# A nanobody against an Agrobacterium multi-ubiquitin domain-containing protein

The target, possibly a single domain of this protein: MEIIDVNRNGQSPDGETYDQVAAPYPVEMGYMVNVAVKLRYPNGKLRNGNKVMITPKGMEFFQREMPLSIRNTTGGAQ

The starting nanobody: QVQLQESGGGLVQPGGSLRLSCAASGTGVSLFGMGWYRQAPGKERELVASIFGRRGTDYAESVEGRFTISRDNVKNTLYLQMNSLKPEDTAMYYCRDVFTGSWGQGTQVTVSS

Structure prediction before any mutation:
């Protein structure tokens, strides 16, 4: 199980947080997965956390729904 | 159920700036796949900025270099910093969580002298 060092706000140095689980629908559709982690706070306490990871299927879905840069076209025939 | 609420809209002069906020609440807030859309009267709703994960930002050509999308996962809030505003940016602005399909209610931005 991964251990992640976090600040007092529960953030890792890159600004990510680990206090939410993915919504049921994206998980059911195979877009996201929940991965259990341990969070190490500055006071030394360990708490349970969750990392939401996007699957390849989820990435493809996002790219299809948000077509700004993916096709780099203004009305592409793809 | 993710609920989204926009704020920060208003009346601003050309060349001005505004920062829109989209506060997310409810079960399963992650902000991994978010977008800002806008709709001017009589026009189709258009995507102007998107964010995927931590750093996957993208913009419509009409706003590139002027608008910046960002998120704060501690506050569960999505932002749109809008600089160098033009009258053409006048619209109702909406945030969307792509993976849950949730939409906000919108916040009006009016750029007028």

The site centres on a hydrophobic patch formed by the target's helix residues M59, F61 and F62, with P26, M32 and I54 nearby. Around it lie a strand carrying K51 and V52, an acidic loop with D14, E16 and Y18, and the stretch from E65 to R71. All structures and effects here are predictions, with no measurements behind them. Numbering is sequential along each chain and follows no antibody scheme.

## CDR1 and CDR3 at the hydrophobic patch

The first variant changes M to I at position 34 and F to H at position 99. Binder M34 grazes the target's F62 and M66, while F99 nestles among its P26, Y31, M32, F61 and F62. The pair is predicted to weaken binding sharply. No reliable pose emerges, perhaps because polar histidine suits this greasy pocket poorly.

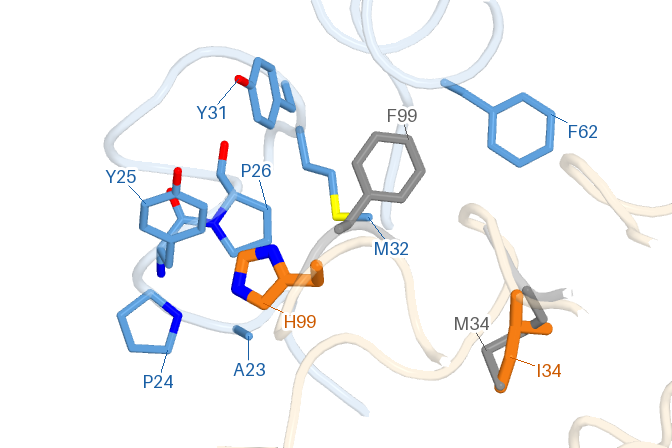
Replacements at positions 99 and 34 near target P26, Y31, M32 and F62, with old side chains gray, new ones orange and target residues blue. Throughout, dashed lines are the polar contacts of just the one model drawn; the discussion ignores those that don't recur across predictions.

Next come G to R at position 33, which skims the target's F62, and V to L at position 98, which rests on its F61, F62, E65 and M66. The predicted effect is strongly negative. The pose is uncertain, and either larger side chain might crowd the helix.

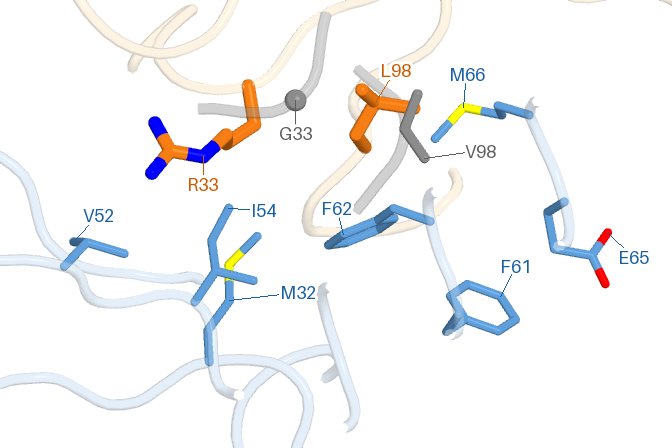
V to L at position 98 and G to R at position 33, near target F61, F62 and M66.

## CDR2 and its CDR1 neighbours

One variant combines R to S at position 54, R to Q at position 55 and D to I at position 58. Binder R54 forms a salt bridge with target D14, R55 has no lasting contact, and D58 hydrogen-bonds to the target's S69 backbone. These replacements are predicted to strengthen binding greatly and become the current lead.

In a shifted pose, binder S54 lies against target Y18 and K51 and hydrogen-bonds to the V52 backbone, including a backbone-to-backbone bond. Binder Q55 hydrogen-bonds to Y18, I58 makes no steady contact, and framework Y37 gains a bond to the target's P67 backbone. Close pairing with the strand plausibly outweighs the lost salt bridge, though no replacement is tested alone.

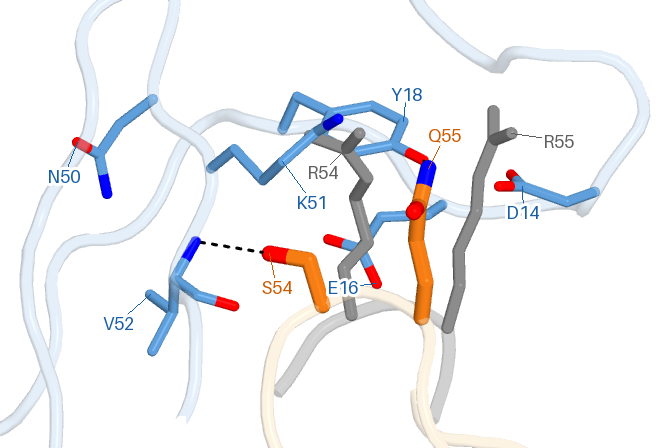
R to S at position 54 and R to Q at position 55, near target D14, Y18, K51 and V52.

In CDR1, S to T at position 30 accompanies F to Y at position 32. The serine brushes target A23, and the phenylalanine covers Q20, A22, M32 and V52. This variant is predicted to destabilize the complex. Binder T30 meets A23, but Y32 keeps only M32 and V52. The pose moves and breaks framework hydrogen bonds to target P67, S69 and I70, a likely cost.

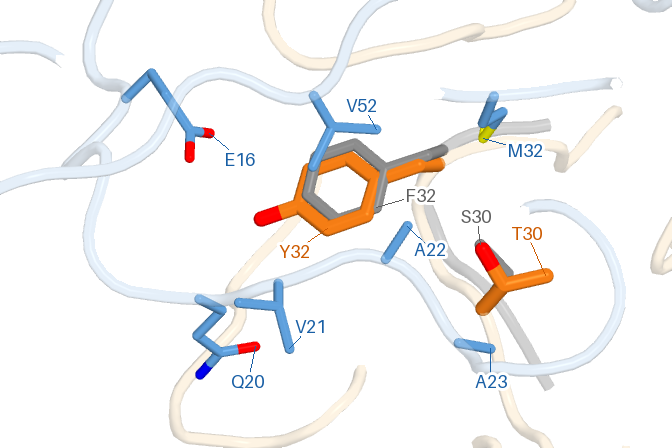
F to Y at position 32 and S to T at position 30, near target A23, M32 and V52.

S to V at position 54 and Q to L at position 55 replace the residues bonded to target V52 and Y18. Binding is predicted to weaken greatly. No dependable pose results, and neither new side chain can hydrogen-bond, which may explain the loss.

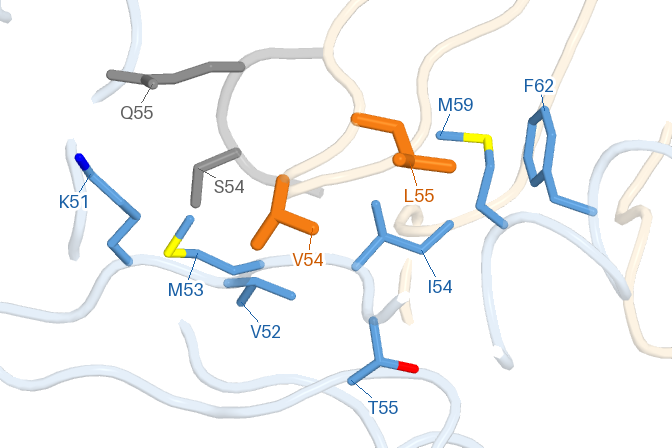
S to V at position 54 and Q to L at position 55, near target K51, V52 and M53.

## The three loops around the helix and strand

The next variant has S to K at position 30, V to H at position 98 and F to L at position 99. The old residues touch target A23 lightly, the F61–M66 stretch and the P26 pocket, respectively. The predicted effect is large and negative. The binder cannot be placed reliably, possibly because both hydrophobic CDR3 contacts change at once.

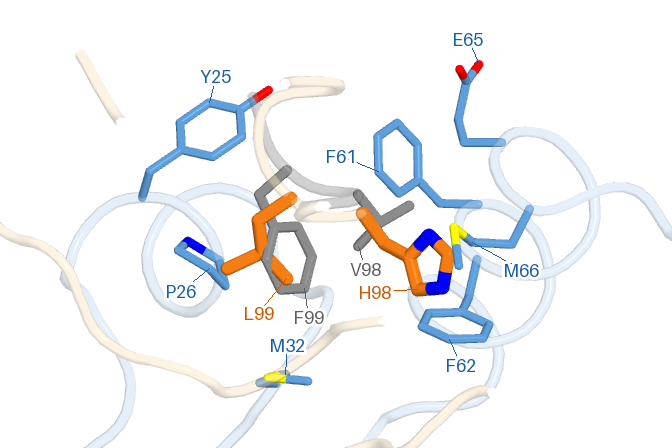
F to L at position 99 and V to H at position 98, near target P26, F61 and F62.

F to M at position 32, S to M at position 54 and R to N at position 96 alter two contacts with target V52 and a salt bridge with E65. They are predicted to destabilize the complex severely. The pose is unresolved, but losing the serine hydroxyl and the arginine's charge could both matter.

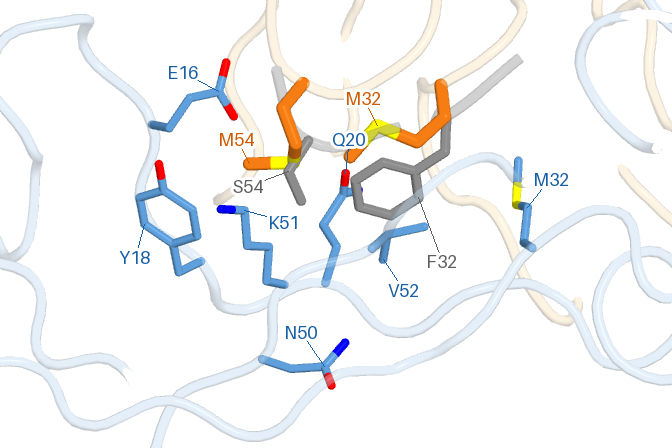
F to M at position 32 and S to M at position 54, near target Y18, M32 and V52.

Binder S50 and V98 both lean on target F62. With S to I at position 50 and V to F at position 98, binding is predicted to weaken drastically. No credible pose is found, suggesting too little room for the added bulk.

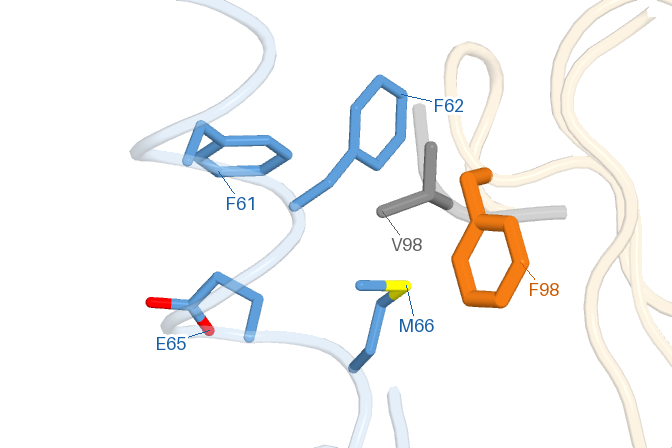
V to F at position 98, near target F61, F62, E65 and M66.

Another variant makes F to Y at position 32, G to I at position 33 and F to M at position 99, where all three old residues touch target M32, the glycine only faintly. The predicted effect is strongly negative. Binder I33 reaches target M32, I54 and F62, but Y32 loses Q20 and A22, and M99 loses Y31 and F61. Filling the space beside the glycine may displace the binder, whose framework bonds to target P67, S69 and I70 break.

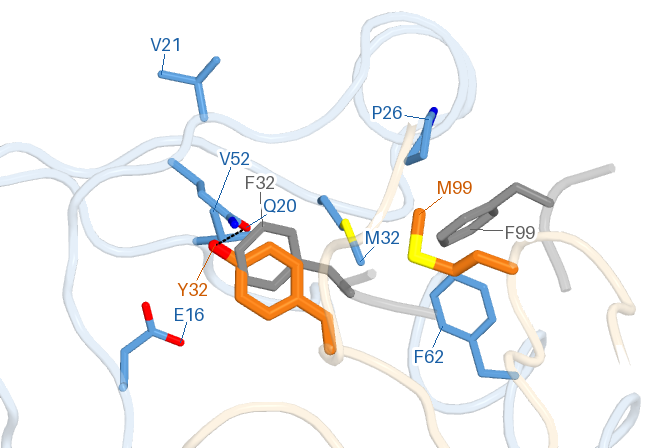
F to Y at position 32 and F to M at position 99, near target P26, M32 and F62.

V to Q at position 29, S to E at position 54 and R to S at position 96 replace a slight contact with target A23, the bonds to V52 and the E65 salt bridge. The set is predicted to destabilize the complex greatly. No trustworthy pose appears, although a glutamate near target E16 could be repelled.

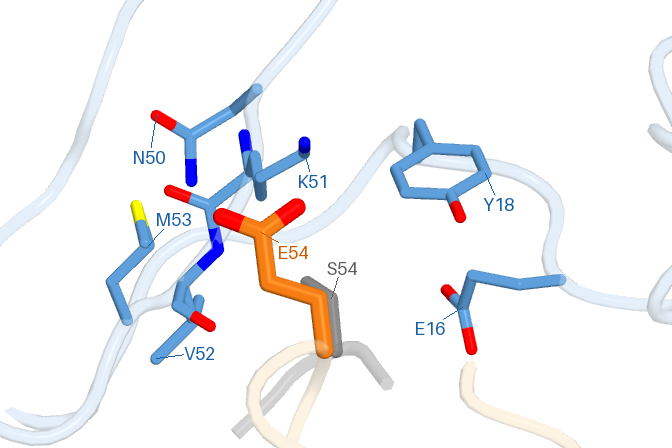
S to E at position 54, near target E16, Y18, K51 and V52.

## Positions 32, 52 and 57

F to S at position 32 and F to P at position 52 remove rings that rest on target Q20, A22, M32 and V52, and on I54, M59 and F62, respectively. This is predicted to weaken binding considerably. Binder S32 touches only M32, while P52 retains its partners. The pose shifts and framework bonds to target P67 and I70 disappear, perhaps because proline reshapes CDR2.

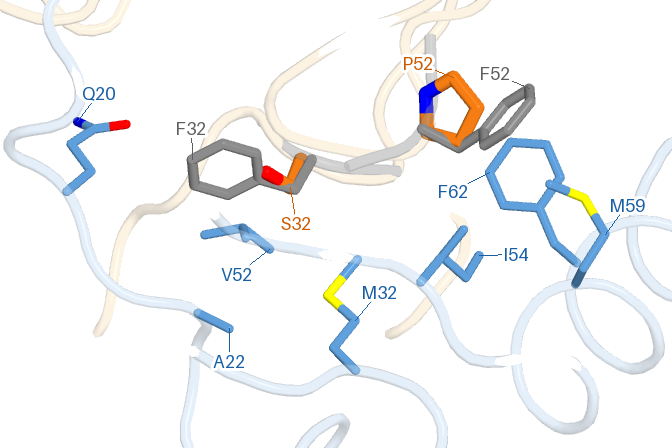
F to S at position 32 and F to P at position 52, near target M32, I54 and F62.

F to D at position 32 replaces that same CDR1 ring, alongside T to R at position 57, where threonine has no steady partner. The predicted effect is positive, and this variant becomes the current lead. Binder D32 touches only target V52, while R57 forms a salt bridge with E16. The added charge pair is a plausible reason, but the two contributions are not separated.

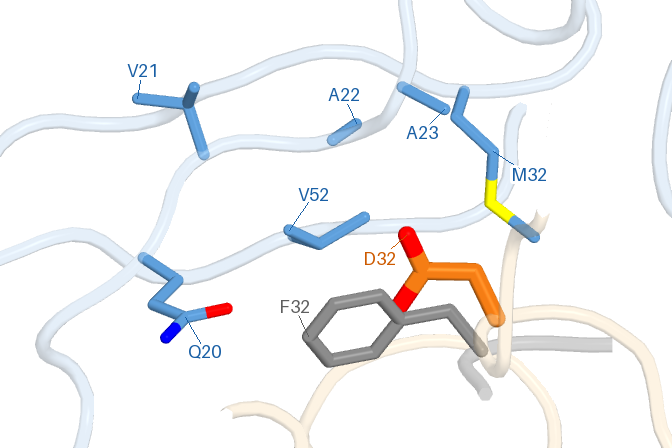
F to D at position 32, near target Q20, A22, M32 and V52.

## The aromatic contacts of CDR2 and CDR3

F to Y at position 52 comes with F to L at position 99. The first ring lies on target I54, M59 and F62, the second on Y25, P26, Y31, M32 and F61. The variant is predicted to destabilize the complex. Binder Y52 keeps its partners, but L99 reaches only P26, so an underfilled pocket is the likelier cause.

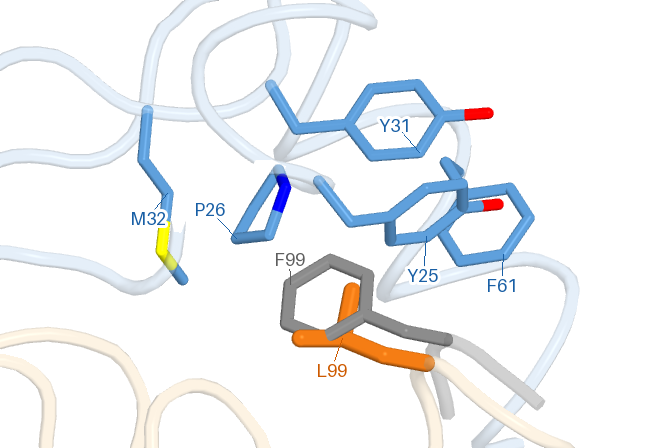
F to L at position 99, near target Y25, P26, Y31, M32 and F61.

The same two replacements are then joined by S to G at position 50, where serine touches target F62. Predicted binding is essentially unchanged from the current lead, which stays. In a shifted pose, binder L99 contacts target P26, Y31, F61 and F62, and Y52 adds M66. Glycine is the only difference from the previous variant and seems to compensate, perhaps by leaving room to reseat.

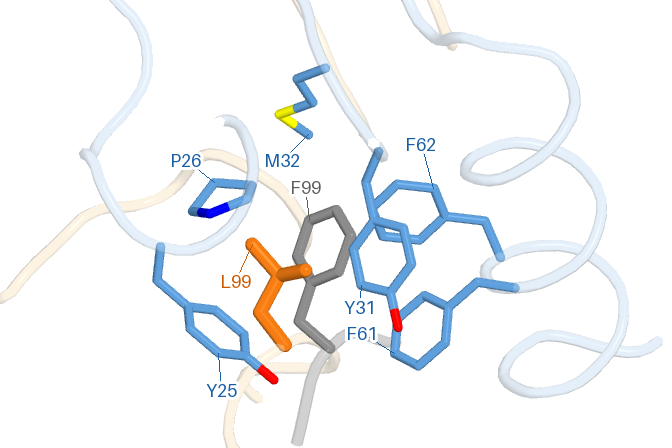
F to L at position 99, near target P26, Y31, F61 and F62.

## The rim of the site

S to R at position 54, R to I at position 57 and G to R at position 101 change the bonds to target V52, the E16 salt bridge and a glancing contact with Q78. The predicted effect is large and negative. Binder R54 takes over E16 but leaves V52, I57 has no steady partner, and Q55 loses Y18. Binder R101 pairs with target E65 but approaches the like-charged R64. The new salt bridges apparently cannot replace the strand pairing.

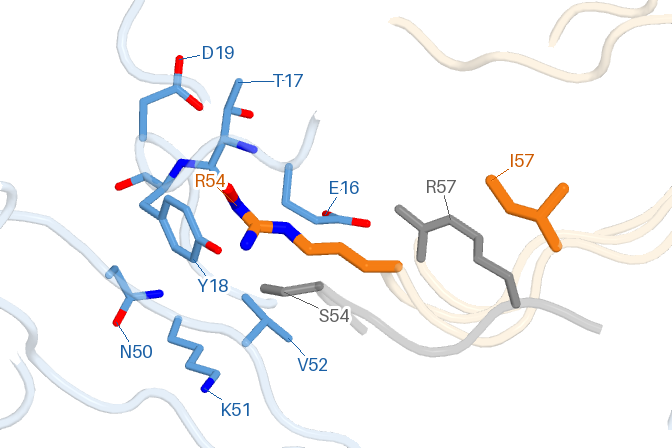
S to R at position 54 and R to I at position 57, near target E16, Y18 and V52.

D to S at position 32 and S to E at position 50 replace residues touching target V52 and F62. They are predicted to weaken binding greatly. Binder S32 moves to target M32, E50 stays on F62, and Y37 loses M66 and P67. A carboxylate against this hydrophobic surface is probably costly.

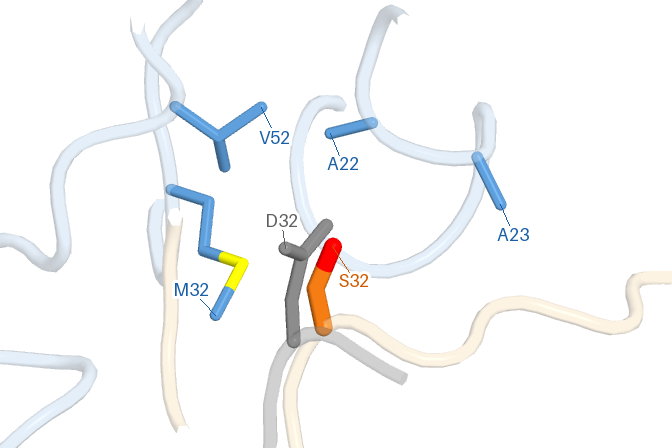
D to S at position 32, near target A22, A23, M32 and V52.

D to L at position 32, S to Y at position 54 and R to W at position 96 act on two contacts with target V52 and the bonds to E65. The complex is predicted to be strongly destabilized. Binder L32 and Y54 gain packing and the backbone pairing survives, but the other bond to V52 goes, W96 loses E65, and Q55 leaves Y18 and K51. The extra bulk seems a poor exchange for these polar contacts.

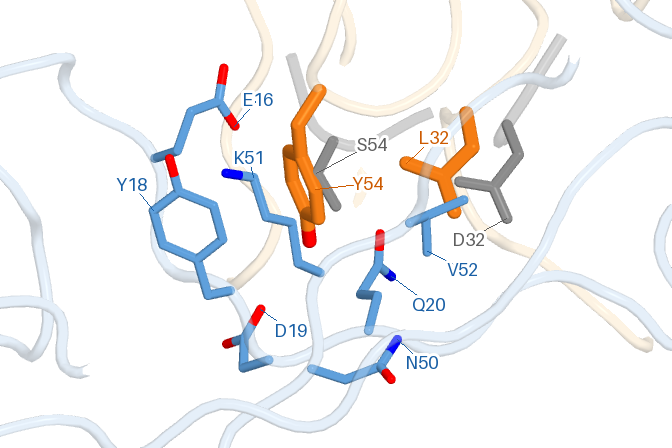
S to Y at position 54 and D to L at position 32, near target Y18, K51 and V52.

G to Y at position 33 and Q to I at position 55 replace a faint contact with target F62 and the hydrogen bond to Y18. The predicted effect is strongly negative. Binder Y33 contacts target M32, I54, F61 and F62, and I55 packs against Y18 without bonding. The tyrosine may act as a wedge, since the pose shifts, V98 leaves target F62 and Y37 loses P67.

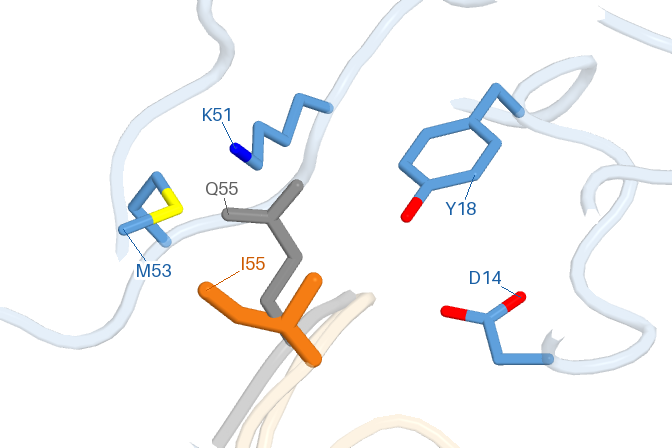
Q to I at position 55, near target Y18, K51 and M53.

D to E at position 32, F to Y at position 52 and G to T at position 101 alter contacts with target V52, the F62 patch and, marginally, Q78. This variant is predicted to weaken binding. Binder E32 trades V52 for A22 and the A23 backbone, Y52 keeps its partners, and T101 grazes E65. These contacts offer no clear explanation.

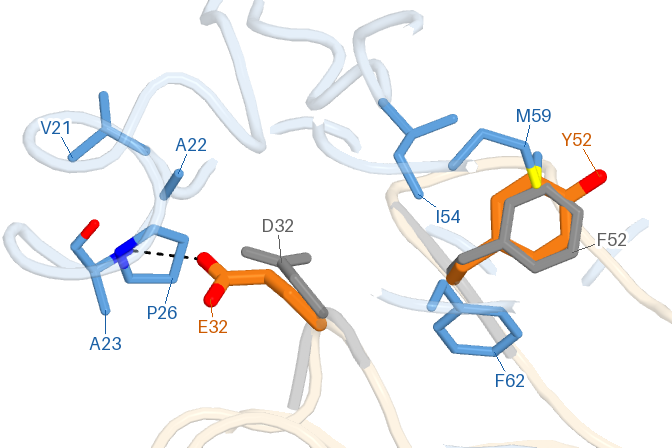
D to E at position 32 and F to Y at position 52, near target A23, I54 and F62.

## What this target wants

The best design carries D32, S54, Q55, R57 and I58. It has a confidently modelled interface and is predicted to bind much more strongly than the start.

Its sequence: QVQLQESGGGLVQPGGSLRLSCAASGTGVSLDGMGWYRQAPGKERELVASIFGSQGRIYAESVEGRFTISRDNVKNTLYLQMNSLKPEDTAMYYCRDVFTGSWGQGTQVTVSS

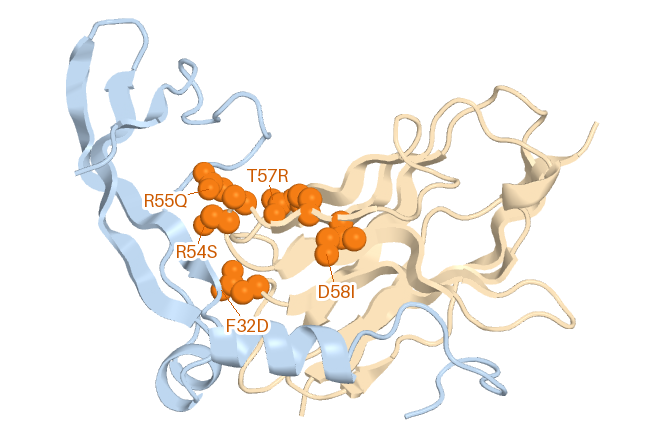
The final complex, with the target pale blue, the binder pale orange and side chains that differ from the start as orange spheres.

The predictions favor hydrophobic binder residues on the central patch: F52, a compact V98 and a pocket-filling F99. Leucine at 99 and tyrosine at 52 break even only alongside glycine at 50. At the strand edge, they favor a small polar S54 bonded to target V52, with Q55 reaching Y18. Binder R57 and R71 pair with target E16, and R96 with E65. Position 32 can do without a ring, as the aspartate shows. Framework Y37, E44, R45 and L47 hydrogen-bond along the target's P67–I70 loop, and several poorer variants lose some of these bonds.

The predictions disfavor variants with larger side chains at binder positions 33, 50, 54 or 98, hydrophobic residues at 55, or no arginine at 96. Because these replacements come in combinations, each preference remains an inference.